An exposed phenylalanine, carried on a β-strand and flanked by small and aliphatic residues, is the landmark of this site. It belongs to an archaeal adenine methyltransferase, a member of the enzyme family that methylates adenine in DNA, and it is the target throughout. The binder is a 91-residue minibinder. Both the structures and the verdicts on whether a mutation strengthens, weakens or preserves binding are computed, not measured.

Target sequence: MGHTKHKAMLTSLNQDWRTPKRIYEELNKEFKFKFDPCPSNAKFNGLEIEWKKSNYCNPPYTTKIQNAFVKKAWEESRKGKLCVLLLPVRTSSKRWQKYILPYATEIRFLAGRLKFNDGTGGSTFCSAVVIFDGKKK

Starting binder sequence: MIKEENLKFIPADKIDPKEEAYVYDPEIGKKIKASPNADPSLIFAGNQLQELMDIKDTKDPEEIKKVKELILLVVKDPELKERFRKAIEKY

A model of the two together, with the target as the first chain:
């Protein structure tokens, strides 16, 4: 018995979090990404594979998944890889306290509301580009 | 803690000309559109003050201390820094 509702809901959540095209294009111009561990319609689990040399990750907007991908990005950077994430600014969260604030090579705080497809309601959250560059320690 | 030189503050319109910045306004009790010329680091600091208000009773003191340190790290003007220092003391 298949649960079409469950499958469609997971696919919709991934699409609702897609990076604004202009932001991705500017980052890709700078970093020349070779891998996206969280693509829309992923056929793999990005947490369970080795990443490439230059990675862009916009993980789903849930606490457990963001914590896992931030940790994974940091682990891959410890192997000398470049990992760039687009994340909500939640400086009190475990991923920010444990990984981003102590170990990010660079953080770029974006002062504007990004147009995601998630519809987080009337509240505005800020986003940050978080860079773990394993070639810079 | 990340070093100050590795923090950057990007105005919204530099990434996408249609994007606008929002900052918490305590008199209204919600985030409002920031002035077009607002300093993005001050927008960040004001929004982190809101985060302290939201977490003061639910996070351990060391996590709260790190958010306070980040706020004070990013505000450069001495007068504004002192105003933020006073505002965060109660958390």

The landmark is the target's Phe109. The binder's first strand, residues 7 to 10, runs along the target strand around it through backbone hydrogen bonds, while binder Phe9 and Phe44 rest against its ring. To one side, Glu51 on the binder's first helix reaches the polar loop of target Arg90, Thr91 and Ser92, and the second helix lies near target Gln97. Each candidate below is compared with the reference, the best design so far, which at the outset is the starting binder.

## Trial 1: Glu63Asn

The candidate bearing Glu63Asn is predicted to engage the target about as tightly as the reference does, so the reference stands. Residue 63 is on the second helix. Glutamate lies against target Gln97 and hydrogen-bonds to it through its own backbone. Asparagine still touches Gln97, but its side chain now hydrogen-bonds to the backbone of Ser92. One polar contact seems to replace another, which may be why little changes.

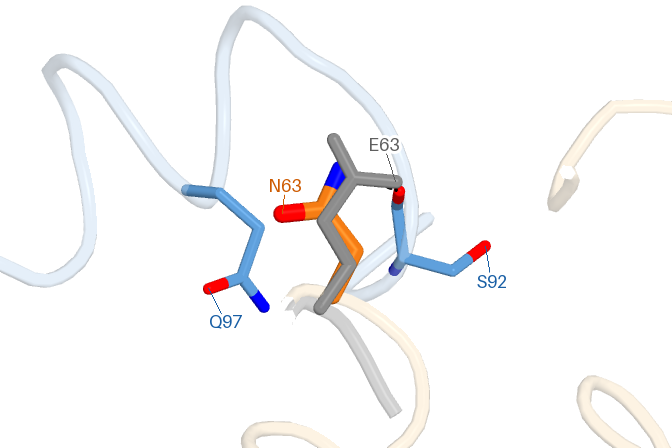
Close-up of Glu63Asn with target Ser92 and Gln97, showing the old side chain in gray, the new one in orange and the target's residues in blue. Dashes in these pictures mark polar contacts in a single prediction; the discussion ignores those that don't recur across predictions.

## Trial 2: Pro40Asn

When Pro40Asn is introduced, the modelled complex with the target is far weaker, and the mutation is dropped. Position 40 is on the first helix, where proline only grazes target Ala111. Asparagine makes fuller contact with that alanine, yet the whole pose shifts and Glu51 loses a hydrogen bond to the backbone of Thr91. A polar side chain probably gains little from a methyl group.

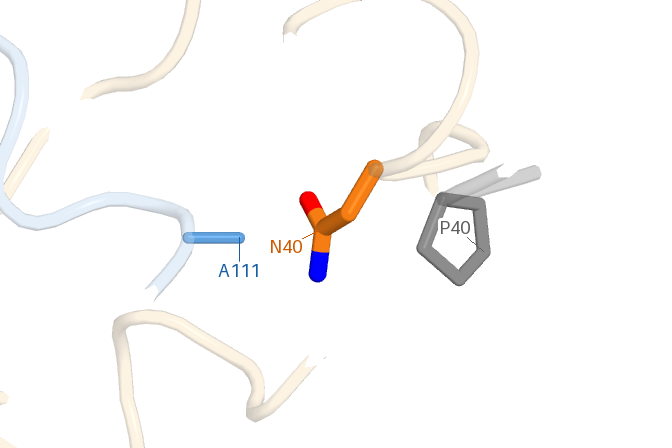
Close-up of Pro40Asn beside target Ala111.

## Trial 3: Ala12Glu

Summary for Ala12Glu: a large predicted setback, leaving the reference unchanged. Ala12 sits in a loop, lightly touching target Ala111 and Gly112. Glutamate keeps no steady contact with the target, and the pose moves: binder Ile15 comes away from Leu110 and Tyr22 from Arg113. The likely problem is a larger, charged side chain where a small one fitted against nonpolar neighbours.

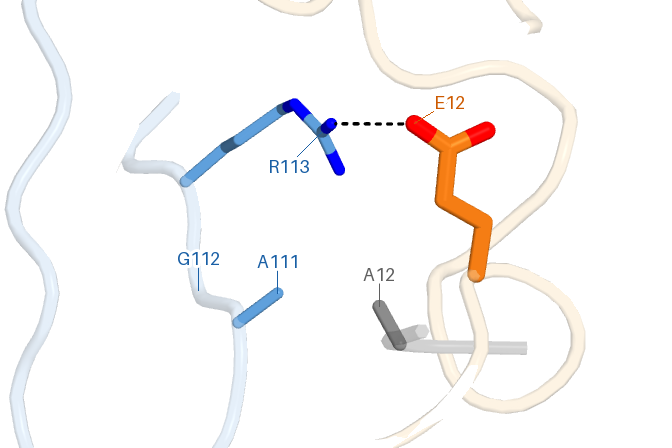
Close-up of Ala12Glu with target Ala111, Gly112 and Arg113.

## Trial 4: Phe9Met

The predicted interface of the Phe9Met candidate is likely much worse than that of the reference, which is kept. Phe9 lies on the first strand, against target Phe109. Methionine touches the same residue, so the contact survives in name, but it is no longer between two aromatic rings. That loss of aromaticity is a plausible reason for the drop, though contacts of binder Asn6 with Thr105 and Gln48 with Thr91 disappear as well.

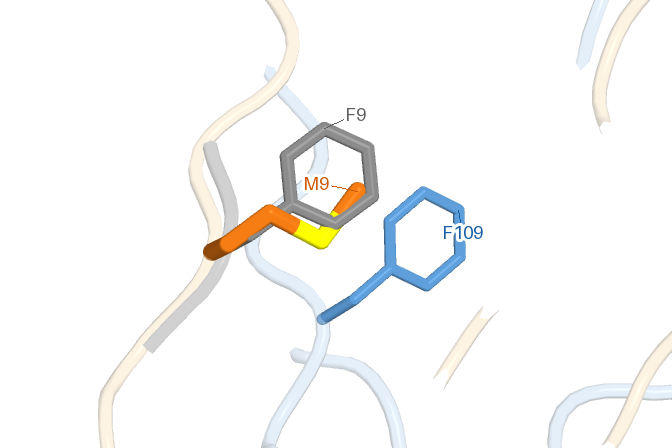
Close-up of Phe9Met against target Phe109.

## Trial 5: Phe44Tyr/Asn47Ala

Binding of this binder to the target, given Phe44Tyr/Asn47Ala, is predicted to drop sharply, and neither mutation is carried forward. Both positions are on the first helix. Phe44 rests on target Phe109, and Asn47 makes a slight contact with Cys126. The model does not place either new side chain reliably, so the new contacts cannot be read, and the pair does not reveal which mutation does the harm.

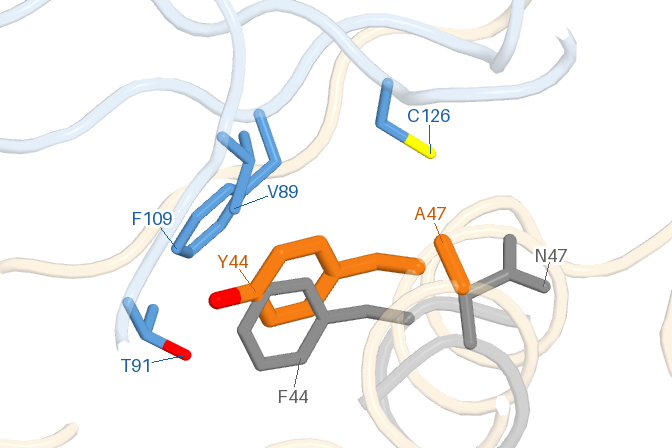
Close-up of Phe44Tyr and Asn47Ala with target Val89, Thr91, Phe109 and Cys126.

## Trial 6: Lys66Met

The candidate bearing Lys66Met is expected to bind about as tightly as the reference does, and the reference remains in place. Lys66, on the second helix, lies along target Gln97. Methionine turns up against Thr91 and Ser92 instead, in a pose that has shifted overall. Contacts are won and lost around the interface, and a charge at this position appears dispensable.

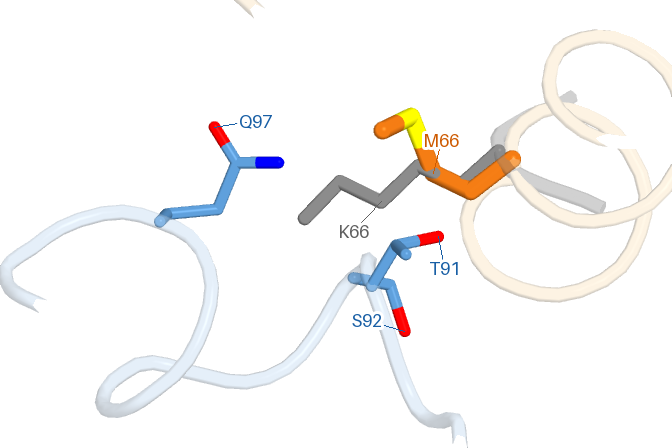
Close-up of Lys66Met with target Thr91, Ser92 and Gln97, the old binder laid onto the new pose.

## Trial 7: Ala21Asn/Phe44Leu

When Ala21Asn/Phe44Leu is introduced, the complex with the target is predicted to be far weaker, so both mutations are discarded. Ala21, in a loop, sits against target Ala111; asparagine there hydrogen-bonds to the backbone of Arg113. On the first helix, Leu44 keeps the contact with Phe109 and adds Val89 and Cys126. The listed contacts look richer, not poorer, and do not explain the result. Nor can the two mutations be separated.

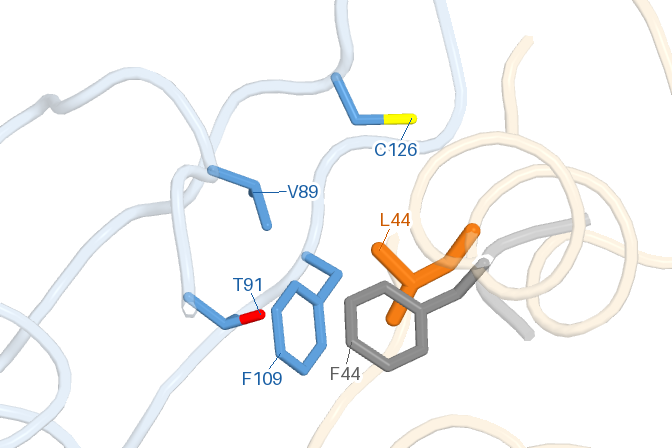
Close-up of Phe44Leu with target Val89, Thr91, Phe109 and Cys126.

## Trial 8: Glu62Asp

Summary for Glu62Asp: a neutral change, by prediction, with the reference retained. Residue 62 is on the second helix, at the margin of the interface, and it brushes target Gln97 both before and after. Elsewhere, binder Lys59 loses its hydrogen bond to the backbone of Ser92. Aspartate keeps the negative charge and is only slightly shorter, so a small effect is unsurprising.

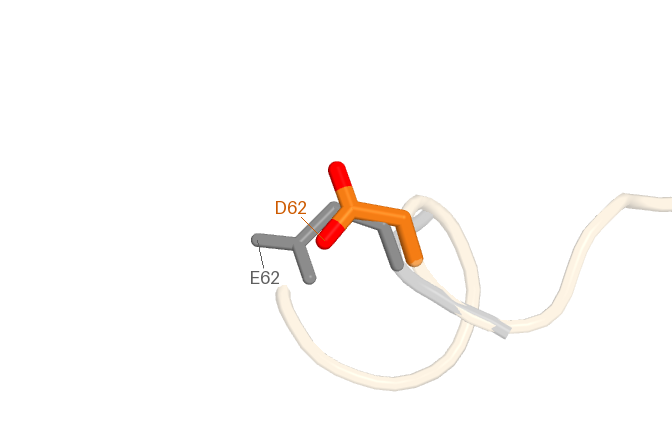
Close-up of Glu62Asp, with no target residue close enough to be drawn.

## Trial 9: Ala12Phe/Lys66Arg

The predicted interface of the Ala12Phe/Lys66Arg candidate is likely much worse than that of the reference, which is unchanged. In the loop, Phe12 makes only a glancing contact with target Ala111 despite its size. On the second helix, Arg66 stays against Gln97 and adds a hydrogen bond to it. The bulk at position 12 is the likelier culprit, as glutamate there also fared badly, but the two mutations were not tested apart.

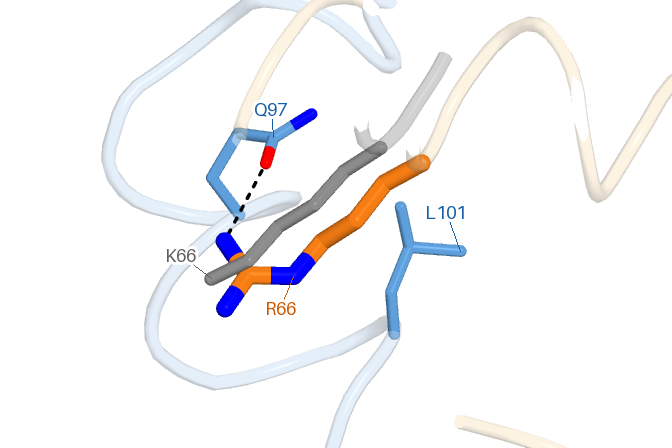
Close-up of Lys66Arg with target Gln97 and Leu101.

## Trial 10: Lys31Ser

Binding of this binder to the target, given Lys31Ser, is predicted to stay about level, and the mutation is not adopted. Residue 31 is on the binder's third strand, at the edge of the site. Lysine just reaches target Thr124; serine just reaches Gly121. With so little contact in either case, there is probably not much here to gain or lose.

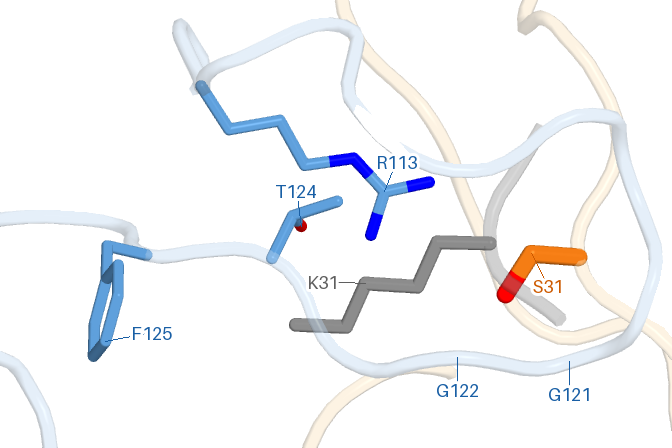
Close-up of Lys31Ser with target Arg113, Gly121, Gly122, Thr124 and Phe125.

## Trial 11: Glu19Ala/Phe44Ile

The candidate bearing Glu19Ala/Phe44Ile is predicted to engage the target more tightly than the reference does, and it becomes the new reference. Glu19, in a loop, lies against target Arg113, a contact that alanine reduces to a touch. On the first helix, Ile44 keeps Phe109 and adds Ala111 and Cys126. This broader nonpolar contact may contribute to the gain, but the mutations arrive together and the credit cannot be divided.

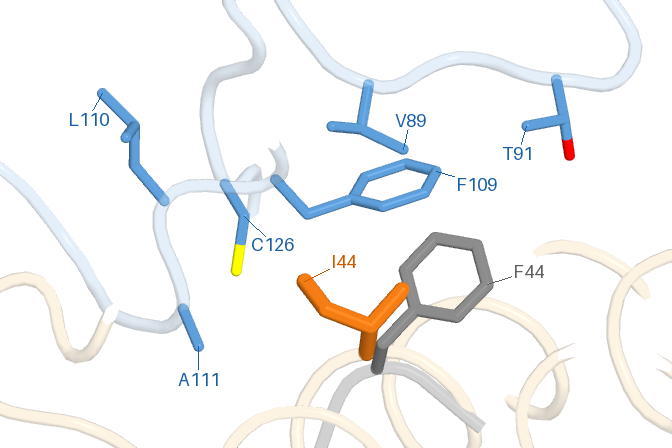
Close-up of Phe44Ile with target Val89, Thr91, Phe109, Leu110, Ala111 and Cys126.

## Trial 12: Ala19Ile

When Ala19Ile is introduced, the modelled complex with the target is not appreciably different, so alanine stays in the reference. From its loop, isoleucine reaches target Gly112, Arg113 and Leu114, where alanine only brushed Arg113. Meanwhile, binder Asp16 gives up a hydrogen bond to the backbone of Lys115. The added nonpolar contact may simply be offset by that loss.

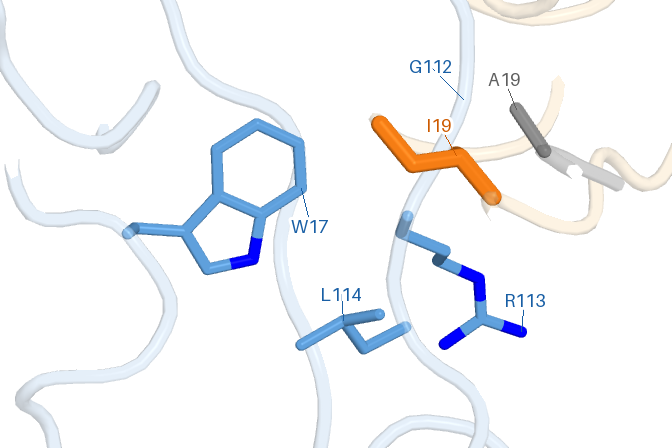
Close-up of Ala19Ile with target Trp17, Gly112, Arg113 and Leu114.

## Trial 13: Asn47Pro/Glu51Ser

Summary for Asn47Pro/Glu51Ser: a large setback, according to the predictions, and the reference holds. Both residues are on the first helix. Pro47 gains contact with target Phe109. Glu51, however, had formed a salt bridge with Arg90 and hydrogen bonds to Ser92 and to the backbone of Thr91 and Ser92; serine merely grazes Val89 and Thr91. Losing the negative charge opposite Arg90 probably hurts, although proline's share is unknown.

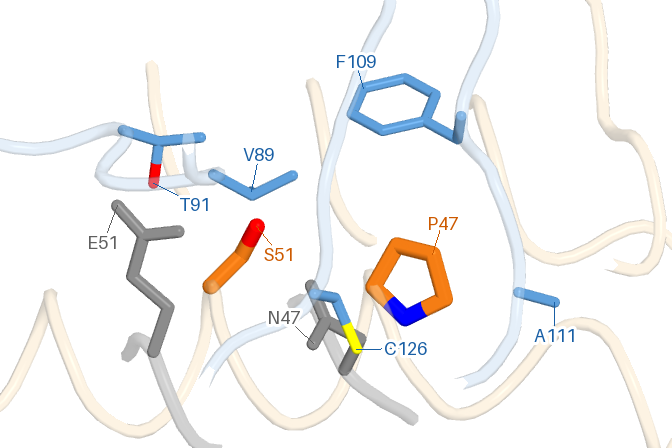
Close-up of Asn47Pro and Glu51Ser with target Val89, Thr91, Phe109, Ala111 and Cys126, the old binder laid onto the new pose.

## Trial 14: Ile2Tyr

The predicted interface of the Ile2Tyr candidate is likely better than that of the reference, and the candidate takes its place. Residue 2 is in the loop at the binder's start. Isoleucine touches target Ala104, Glu106 and Ile107 and shares a backbone hydrogen bond with Leu101; tyrosine is left with a side-chain contact on Leu101. Its larger aromatic surface may suit that leucine, but the shorter contact list does not account for the gain.

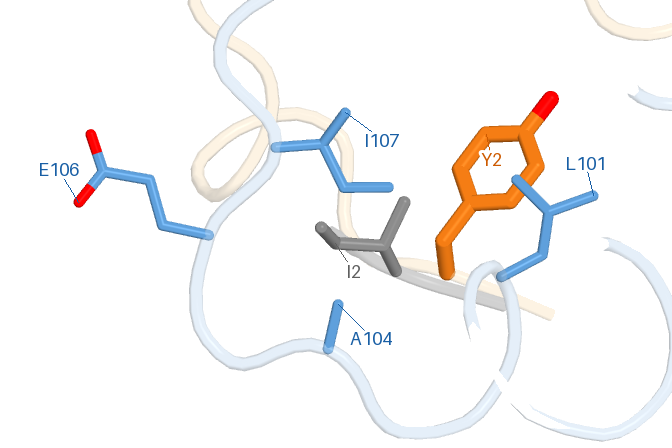
Close-up of Ile2Tyr with target Leu101, Ala104, Glu106 and Ile107.

## Trial 15: Asn47Gln

Binding of this binder to the target, given Asn47Gln, is predicted to drop, and the reference keeps its asparagine. In this reference, the side chain of Asn47, on the first helix, hydrogen-bonds to the backbone of target Val89 and Cys126. Glutamine still touches Cys126 but makes neither hydrogen bond. The same polar group on a longer side chain seems unable to replace them.

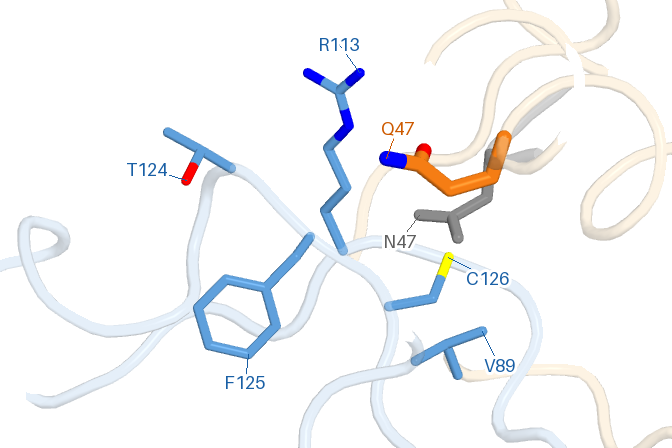
Close-up of Asn47Gln with target Val89, Arg113, Thr124, Phe125 and Cys126.

## Trial 16: Lys31Val/Ile44Val

The candidate bearing Lys31Val/Ile44Val is predicted to engage the target less tightly than the reference does, and neither mutation is kept. Val31, on the third strand, removes a positive charge near target Arg113 but finds no lasting contact of its own. Val44, on the first helix, still meets Phe109 and Ala111 but no longer reaches Cys126. The smaller side chain at 44 may account for part of the loss; the pair leaves this open.

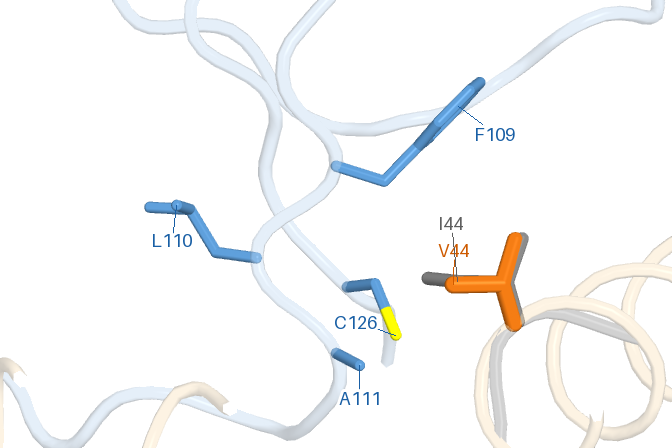
Close-up of Ile44Val with target Phe109, Leu110, Ala111 and Cys126.

## Trial 17: Ile15Met/Glu51Ile

When Ile15Met/Glu51Ile is introduced, the complex with the target is predicted to be weaker, and the reference is unchanged. In its loop, Met15 keeps target Ile23, adds Leu27 and gains a backbone hydrogen bond with Ile23. On the first helix, Ile51 only skims Val89 and Arg90, giving up the salt bridge and hydrogen bonds of Glu51. An uncharged side chain facing Arg90 is the probable weakness, though the mutations are not separated.

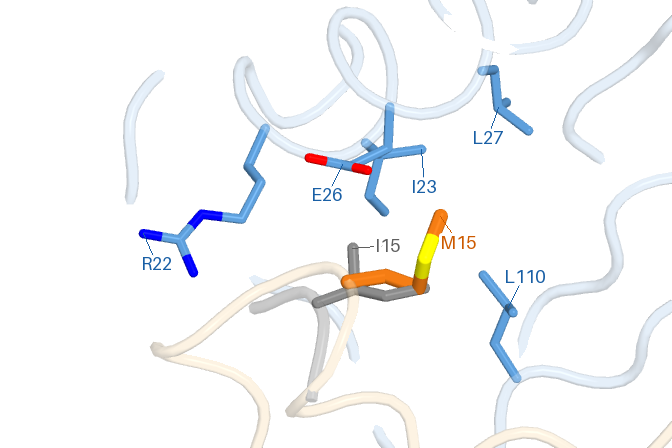
Close-up of Ile15Met with target Arg22, Ile23, Glu26, Leu27 and Leu110.

## The final design

The best design overall is the candidate from trial 14, which carries Ile2Tyr/Glu19Ala/Phe44Ile relative to the start. It is predicted to bind far better than the starting binder, with a confidently modelled interface.

Final binder sequence: MYKEENLKFIPADKIDPKAEAYVYDPEIGKKIKASPNADPSLIIAGNQLQELMDIKDTKDPEEIKKVKELILLVVKDPELKERFRKAIEKY

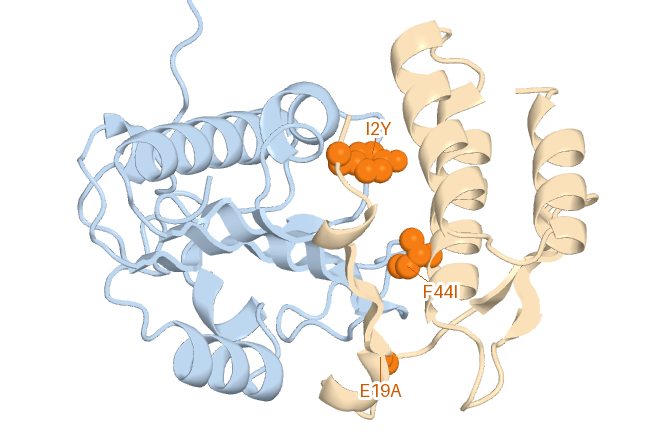
The whole final complex, with the target in pale blue, the binder in pale orange and the side chains that differ from the start as orange spheres.

## What this target wants from a binder

The predictions favor a nonpolar core around target Phe109, with an aromatic side chain at binder position 9. At position 44, isoleucine is the preferred choice: tyrosine, leucine and valine all appear in weaker candidates, but always alongside a second mutation, so the ranking is suggestive only.

Beside this core, the target's polar loop favors glutamate at position 51, whose charge answers Arg90. Both replacements there lose the salt bridge and bind less well in the models, again in paired mutations. Asparagine at 47 is worth keeping. Glutamine alone weakens the predicted complex, and the alanine and proline versions, each tested with a partner, fare worse still.

Position 12 is best kept small, since glutamate alone is strongly unfavorable and phenylalanine appears in another poor candidate. Proline at 40 also merits keeping. Tyrosine at position 2 is favored over isoleucine, for reasons the contacts leave unclear.

The periphery is more forgiving. Single mutations at 31, 62, 63 and 66 change little, as does isoleucine in place of alanine at 19. The predictions therefore favor protecting the Phe109 core and the Arg90 pairing, and avoiding bulk or charge at position 12.